Side-chain changes in a nanobody modelled against 3-oxoacyl-[acyl-carrier protein] reductase

The starting design is a nanobody that meets its target, 3-oxoacyl-[acyl-carrier protein] reductase, mainly through CDR1 and a long CDR3, with support from CDR2 and the framework. All structures and outcomes described here are computed predictions that have not been verified by measurement.

Target sequence: MNTIDLNGKTAVVTGGAQGIGFAVAQRFIASGARVAIWDLDAARGADAVASLGEQAHFVRVDQADLGSVEAAAQATRDALGHVDILVANAGIAGSNGPTVDYDPAEFRKVIDVNLIGVFHVCRTLLPDMIAQGYGRVINVASIAGKEGNPNACAYSASKAGVIALTKTLGKETAALDIAVNCITPAAARTRIFEQMSQTHIDYMLSKIPRGRFLEVEEAANMVAWLASAENSFTTGAVFDLSGGRATY

Starting nanobody: EVQLVESGGGVVQPGGSLRLSCAASGFSIRYYFMYWYRQAAGIERELIASISDEGRTNYVDSVKGRFTISRDNSENTMYLQMNSLRAEDTGLYYCTAISWLIPDSDERGWIYWGQGTLVTVSS

This is the structural model for those sequences.
Amino acid sequence: MNTIDLNGKTAVVTGGAQGIGFAVAQRFIASGARVAIWDLDAARGADAVASLGEQAHFVRVDQADLGSVEAAAQATRDALGHVDILVANAGIAGSNGPTVDYDPAEFRKVIDVNLIGVFHVCRTLLPDMIAQGYGRVINVASIAGKEGNPNACAYSASKAGVIALTKTLGKETAALDIAVNCITPAAARTRIFEQMSQTHIDYMLSKIPRGRFLEVEEAANMVAWLASAENSFTTGAVFDLSGGRATY
Amino acid sequence: EVQLVESGGGVVQPGGSLRLSCAASGFSIRYYFMYWYRQAAGIERELIASISDEGRTNYVDSVKGRFTISRDNSENTMYLQMNSLRAEDTGLYYCTAISWLIPDSDERGWIYWGQGTLVTVSS
Repeated sequence: MNTIDLNGKTAVVTGGAQGIGFAVAQRFIASGARVAIWDLDAARGADAVASLGEQAHFVRVDQADLGSVEAAAQATRDALGHVDILVANAGIAGSNGPTVDYDPAEFRKVIDVNLIGVFHVCRTLLPDMIAQGYGRVINVASIAGKEGNPNACAYSASKAGVIALTKTLGKETAALDIAVNCITPAAARTRIFEQMSQTHIDYMLSKIPRGRFLEVEEAANMVAWLASAENSFTTGAVFDLSGGRATY
Repeated sequence: EVQLVESGGGVVQPGGSLRLSCAASGFSIRYYFMYWYRQAAGIERELIASISDEGRTNYVDSVKGRFTISRDNSENTMYLQMNSLRAEDTGLYYCTAISWLIPDSDERGWIYWGQGTLVTVSS
């Protein structure tokens, strides 16, 4: 593991109770940071903090609700003092189906959580980074935001919106020591894979030139560098984690 | 509201047959891989059969040749035809829908579980 110096840094990781978000929180703590896990699922959040130890704190948040986000930010300031790093990872998949049959209410729900929620979190935490003249924001988008995935219209649209928001925020904060970037994973190896048939797994692998799934620790390694002070130039950028599926 | 509801379980003698159904509401199974799992008392849930969105089937060795999974997308229902039942087939049978498109960061909205239907094979 490369040495990444996050000593004295404080981070918010949304959706940090499981998956990529949890792996990011683990890596940040291993690199010297203190972390607030923001998540809607209080039971998973408590388990995550118990596992991560004294450098982690849990804050319940519904990011679709701006008031909830503002309250979570204040609780985080009370616990950690300030916020240097934001990893906006929380999101939902929504249902699958062709766009012409897709439930409009479901579409709105996915947009509210995945795009408006990221807007809420960024809008709420960036003013602190601007005031202190330092910040690192990493938004977790998806390859679906680049390519569009059939039968996932709301998810794909929401993640494309996160990519565009990242580019906008990178330009808006470029005069300060603030970087705003995103990652675009394809399928990452998580617990859900334990519930899948080999036929289903083989179908998904056929789309990945590396011939294997991303490990959540591999995503966390890239996020750790993007979150570091050494990332002093790159902003508004889109970092691919699709294993060669997308080359842009 | 998304639901999967299993039915067709019951008590049957060894060598008998049952047909399980898994009815979906709130989403279309057409866009999902569909699965049957079973759980015997004191044992972890095990995958026994799957059917892709395009109709390709897979079975574990213990049920191959005896069980047939099928889907009727127009009825939004999956089936498991179980023939030549044995005592070791006793358990709770769960259906599951898993999106062939798996998001990279969250389990919500891409795997759905039923509550299970009991199958008892006894003489």

Numbering is sequential along each chain and follows no antibody scheme. Binder Y31 and Y32 lie against the target loop around N96, while F33, Y35, Y37 and I98 cover the partly helical target stretch from Q195 to H200. CDR3 also reaches target G91 to A93, Y155 and I192.

Carrying F33→N, the binder is predicted to bind less well than the start, which remains the parent sequence, the best design so far on which each mutant is built. The CDR1 phenylalanine rests against target H200, and a small polar amide probably cannot replace that packing. The mutant has no reliable pose to confirm this.

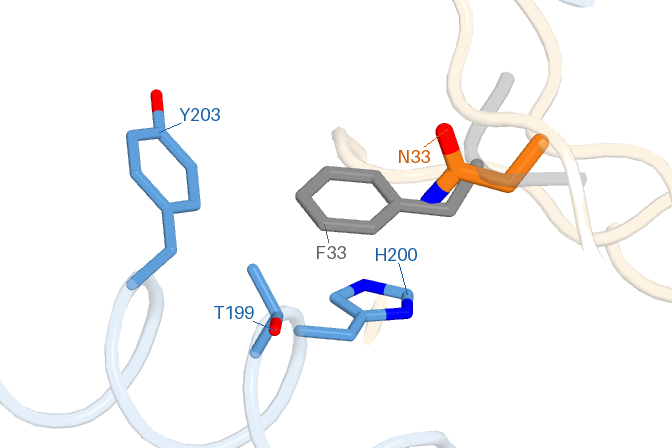
F33→N beside target T199, H200 and Y203, with the old side chain gray, the new one orange and target residues blue. Each close-up shows one of several predicted models, with close polar atoms joined by dashes; some don't hold up in repeat predictions, and the text doesn't count them.

Introduce D106→N/I111→F and the result is no appreciable shift in predicted binding. In CDR3, position 106 trades packing on target G91 for glancing contact with G19, I20 and N89, while position 111 keeps target I192 but loses Q195. Their separate effects are unknown, and neither is kept.

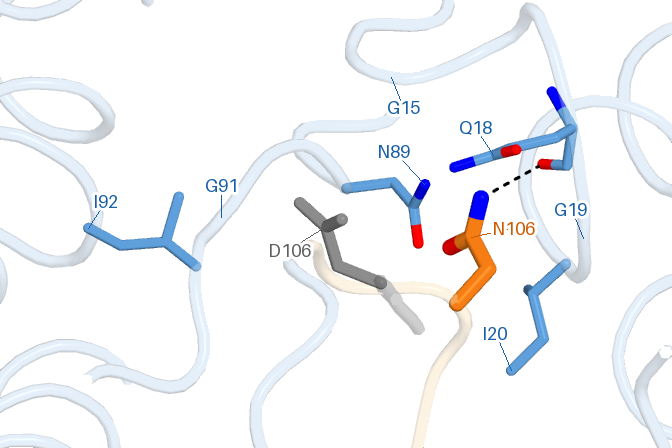
D106→N near target G19, I20, N89 and G91.

The mutant Y31→W, modelled against the target, shows essentially no change in affinity. Both rings cover target N96, G97, P98 and N151, so the larger one seems to add little. Elsewhere, binder R108 loses its backbone hydrogen bond to target A93, and binder W113 leaves Q195. Tyrosine stays.

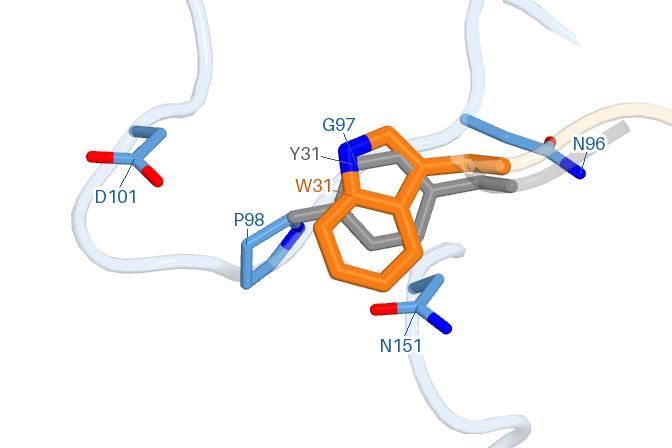
Y31→W with target N96, G97, P98 and N151.

In terms of predicted binding, D104→P makes the binder superior to the parent sequence. The CDR3 aspartate hydrogen-bonds to target S142 and Y155, whereas proline packs against A93 and Y155. Binder I102 moves from target M196 and M204 to A186 and A187, binder W110 gains target F193, and framework L47 leaves target S197. The benefit may come from this repacking more than from proline's own contacts. The change is carried forward.

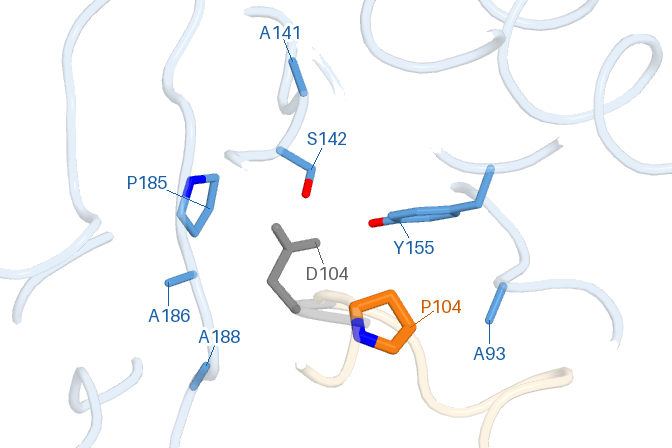
D104→P among target A93, S142, Y155 and P185.

Introduced into this new parent sequence, W110→Y is a setback for modelled binding. The CDR3 tryptophan spans target I192 and F193, while tyrosine touches I192 and M196. Binder P104 also loses target Y155, R108 its backbone bond to A93, and W113 its contact with I192. The broader indole plausibly holds the loop better against this hydrophobic patch.

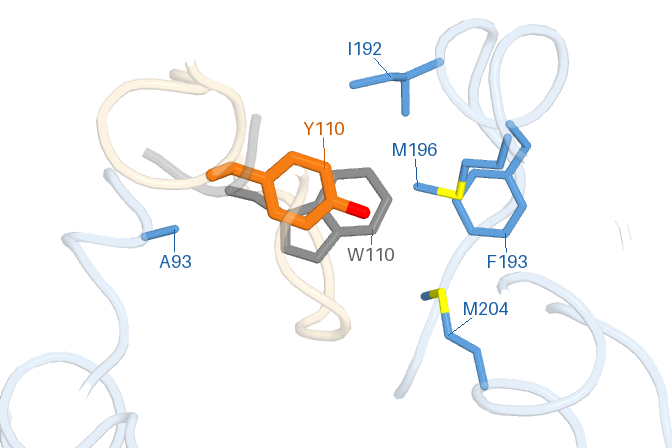
W110→Y beside target I192, F193 and M196.

What W110→I does is reduce predicted binding. The tryptophan's packing against target I192 and F193 gives way to a complex that cannot be placed with confidence. Together with the tyrosine result, this suggests that hydrophobicity without a large ring is insufficient, and W110 is retained.

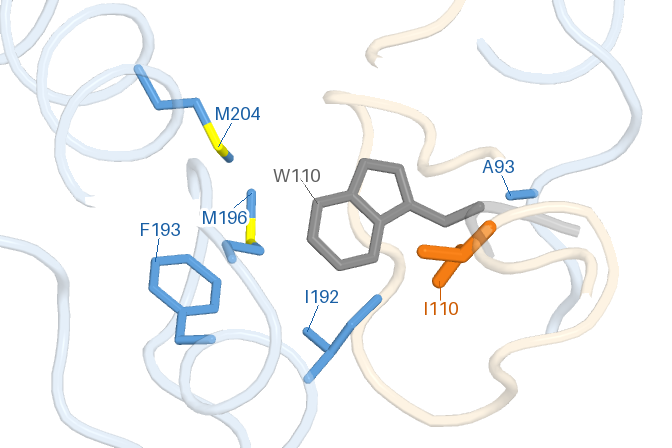
W110→I with target A93, I192, F193 and M196.

Carrying R108→I, the binder is expected to bind more weakly than the parent sequence. The CDR3 arginine pairs its backbone with that of target A93, and the mutant yields no dependable pose. A backbone bond does not require arginine, so the contacts leave the loss unexplained.

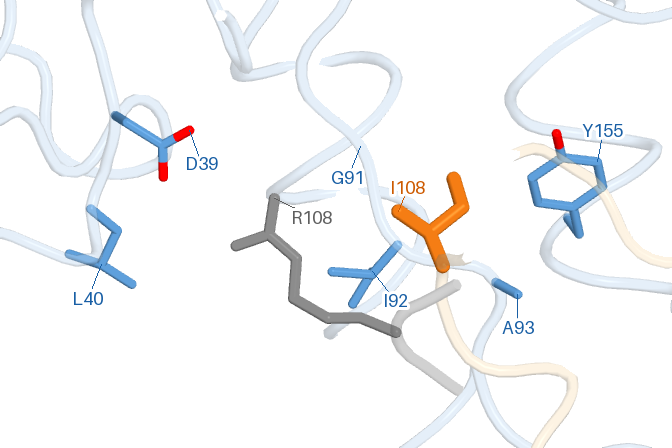
R108→I near target D39, G91, I92 and A93.

Introduce N58→S/G109→H and a steep decline in predicted binding follows. In the parent sequence, N58 of CDR2 only grazes target S197 and T199, as G109 of CDR3 does A93 and G94. Histidine may crowd that target loop, but the mutant's pose is uncertain and neither change can be blamed alone. Both are discarded.

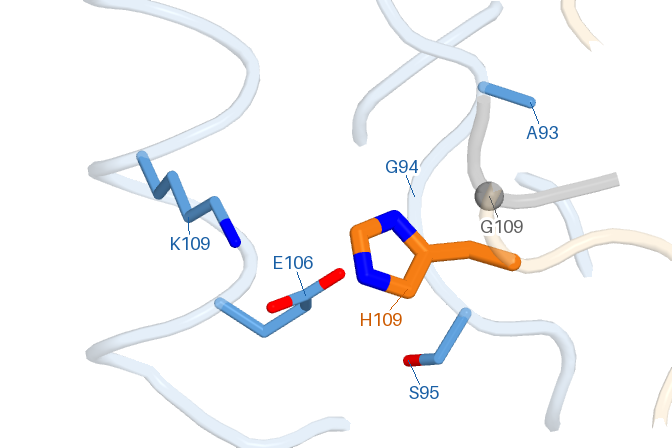
G109→H beside target A93, G94 and S95.

The mutant F33→Q, assessed against the target, shows a loss in computed affinity. Glutamine still lies against target H200, and binder L47 even regains target S197, so the contacts alone do not explain it. Since both amides fare worse than phenylalanine, the histidine probably favors an aromatic neighbor.

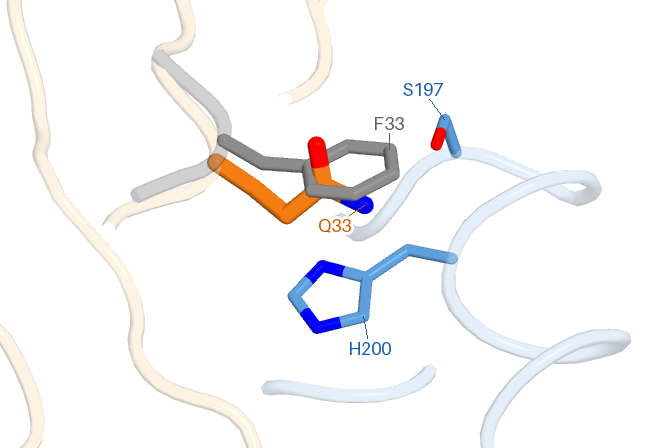
F33→Q with target S197 and H200.

In terms of modelled binding, Y32→F makes the binder far inferior to the parent sequence. The CDR1 tyrosine packs against target N96 and hydrogen-bonds to its backbone, whereas the mutant finds no convincing placement. Only the hydroxyl is removed, which points to that bond as an important anchor.

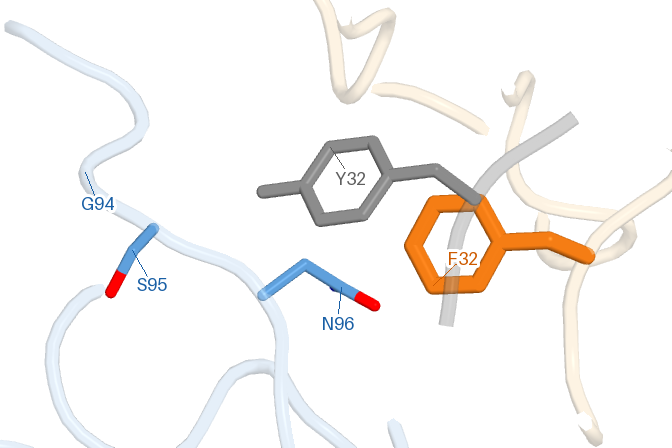
Y32→F beside target G94, S95 and N96.

Introduced into this binder, W100→P is a predicted improvement for binding. Proline keeps the tryptophan's contact with Y203 on a target helix, and binder S50 gains a hydrogen bond to target S197. A large ring is apparently unnecessary here, and proline may help by restricting the CDR3 backbone. It joins P104 in the parent sequence.

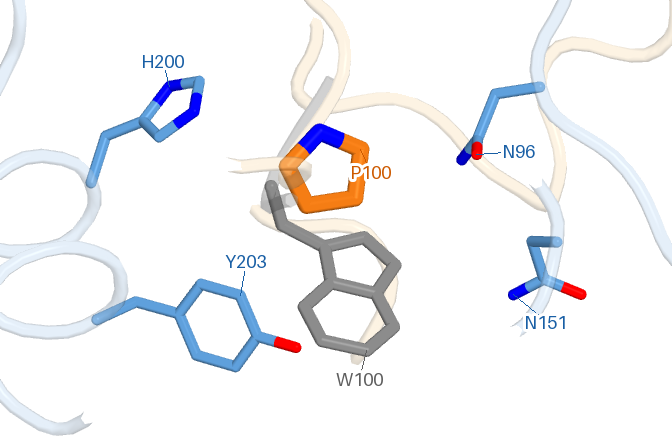
W100→P near target N96, H200 and Y203.

What N58→E/L101→D does is greatly boost predicted binding. In this parent sequence, N58 touches target S197 and hydrogen-bonds to T199. Glutamate keeps a bond to T199 and adds bonds to the backbone of Q198 and T199, at the start of a helix, where free amide groups generally welcome a carboxylate. L101 only brushes the target around N149 and M204, whereas aspartate forms a salt bridge with target K207. Binder S50 loses its bond to S197. Either change or both could supply the gain, and both are carried forward.

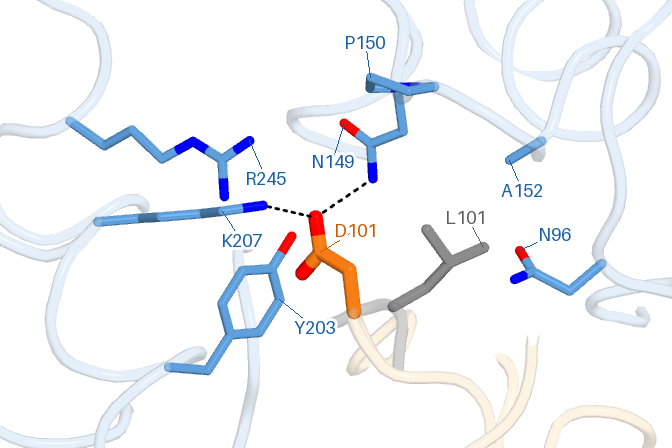
L101→D with target N149, Y203 and K207.

Carrying R108→L, the binder is severely impaired in modelled binding. The arginine now makes a salt bridge with target D39. Leucine keeps the backbone bond to target A93 and packs against I92, A93 and Y155, but the pose shifts. Binder S99 and D101 gain bonds to target N96, while D101 loses K207, P100 its backbone bond to H200, and I102 its packing on F193. With isoleucine also unfavorable, the position seems to need arginine's reach or charge.

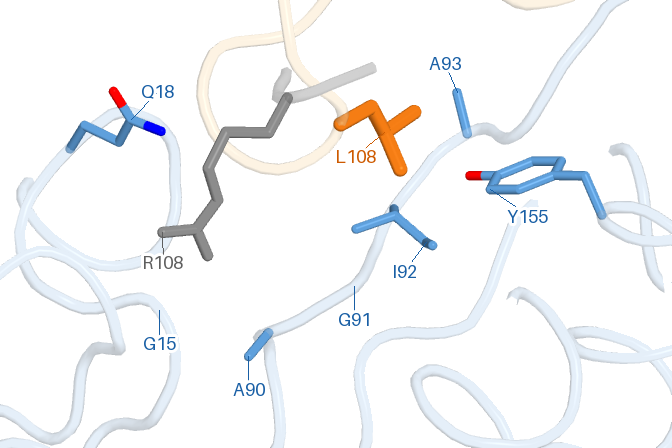
R108→L among target G91, I92, A93 and Y155.

Introduce E107→D and predicted binding declines. The CDR3 glutamate rests against target T190, while the shorter aspartate contacts G91 and I92, hydrogen-bonds to Y155 and pairs with K159. Binder D106 already uses those partners in the parent sequence, so the two acids may compete. Binder S99 and D101 again bond to target N96, and D101 also to N149, but the same links to K207, H200 and F193 disappear. These losses presumably outweigh the new bonds, and glutamate stays.

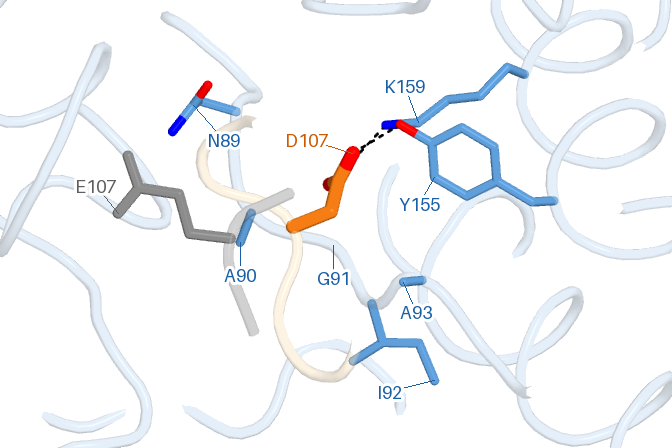
E107→D beside target G91, I92, Y155 and K159.

The reversion P104→D, modelled against the target, gives about the same affinity as the parent sequence. Proline's packing against target P185 and A186 is replaced by a hydrogen bond to Y155, and binder S99 gains one to target N96. Proline is kept, although its earlier advantage appears to depend on the surrounding sequence.

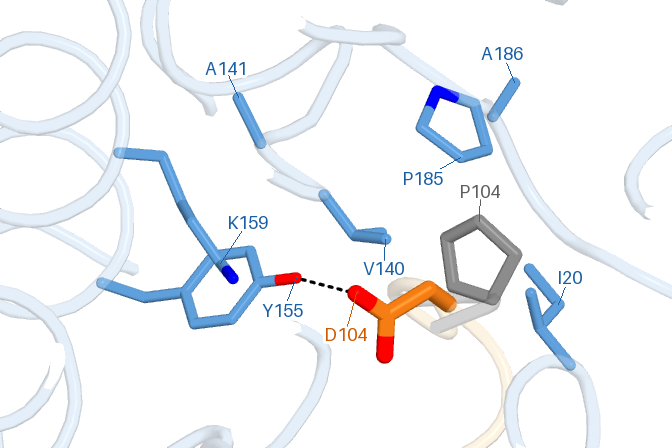
P104→D with target Y155, P185 and A186.

In terms of expected binding, D106→G makes the binder superior to the parent sequence. The aspartate hydrogen-bonds to target G91 and Y155 and forms a salt bridge with K159, whereas glycine merely skims Q18 and G19. Binder E58 gains packing on target S197. In the resulting complex, binder E107 engages G91, Y155 and K159, so glycine may give a neighboring acid the room or flexibility to serve this site. The change is kept.

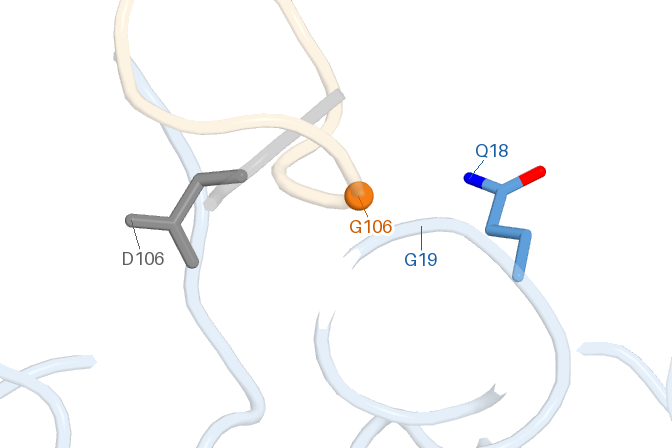
D106→G near target Q18 and G19, with the old binder laid onto the new pose.

The best design of the series carries N58→E/W100→P/L101→D/D104→P/D106→G. It is predicted to bind far better than the start, and its interface is modelled with confidence.

Final nanobody: EVQLVESGGGVVQPGGSLRLSCAASGFSIRYYFMYWYRQAAGIERELIASISDEGRTEYVDSVKGRFTISRDNSENTMYLQMNSLRAEDTGLYYCTAISPDIPPSGERGWIYWGQGTLVTVSS

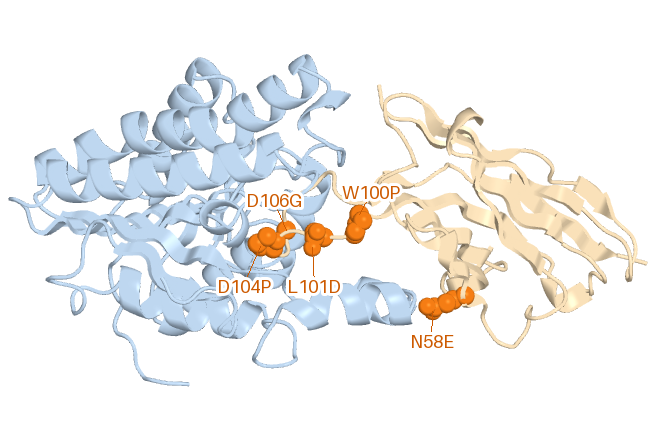
The whole final complex, with the target pale blue, the binder pale orange and side chains that differ from the start as orange spheres.

The predictions favor a binder with tyrosine at 32 to bond to the backbone of target N96, phenylalanine at 33 against H200, tryptophan at 110 against I192, and arginine at 108 beside the G91 to A93 loop. Binder Y35 and Y37, never varied, add hydrogen bonds along target Q195 to H200. Acids are favored at particular places: E58 at the helix start formed by target Q198 and T199 and D101 opposite K207, tested only as a pair, and glutamate over aspartate at 107 near K159. CDR3 does best with proline at 100 and glycine at 106, while position 31 accepts tyrosine or tryptophan and position 104, in the later sequence, proline or aspartate.

The same predictions argue against removing the hydroxyl at 32, placing amides at 33, shrinking 110 or making 108 aliphatic, and against combining serine at 58 with histidine at 109. They also favor judging a change by the whole interface, since a side chain can gain bonds while the design grows worse, or lose them while it improves.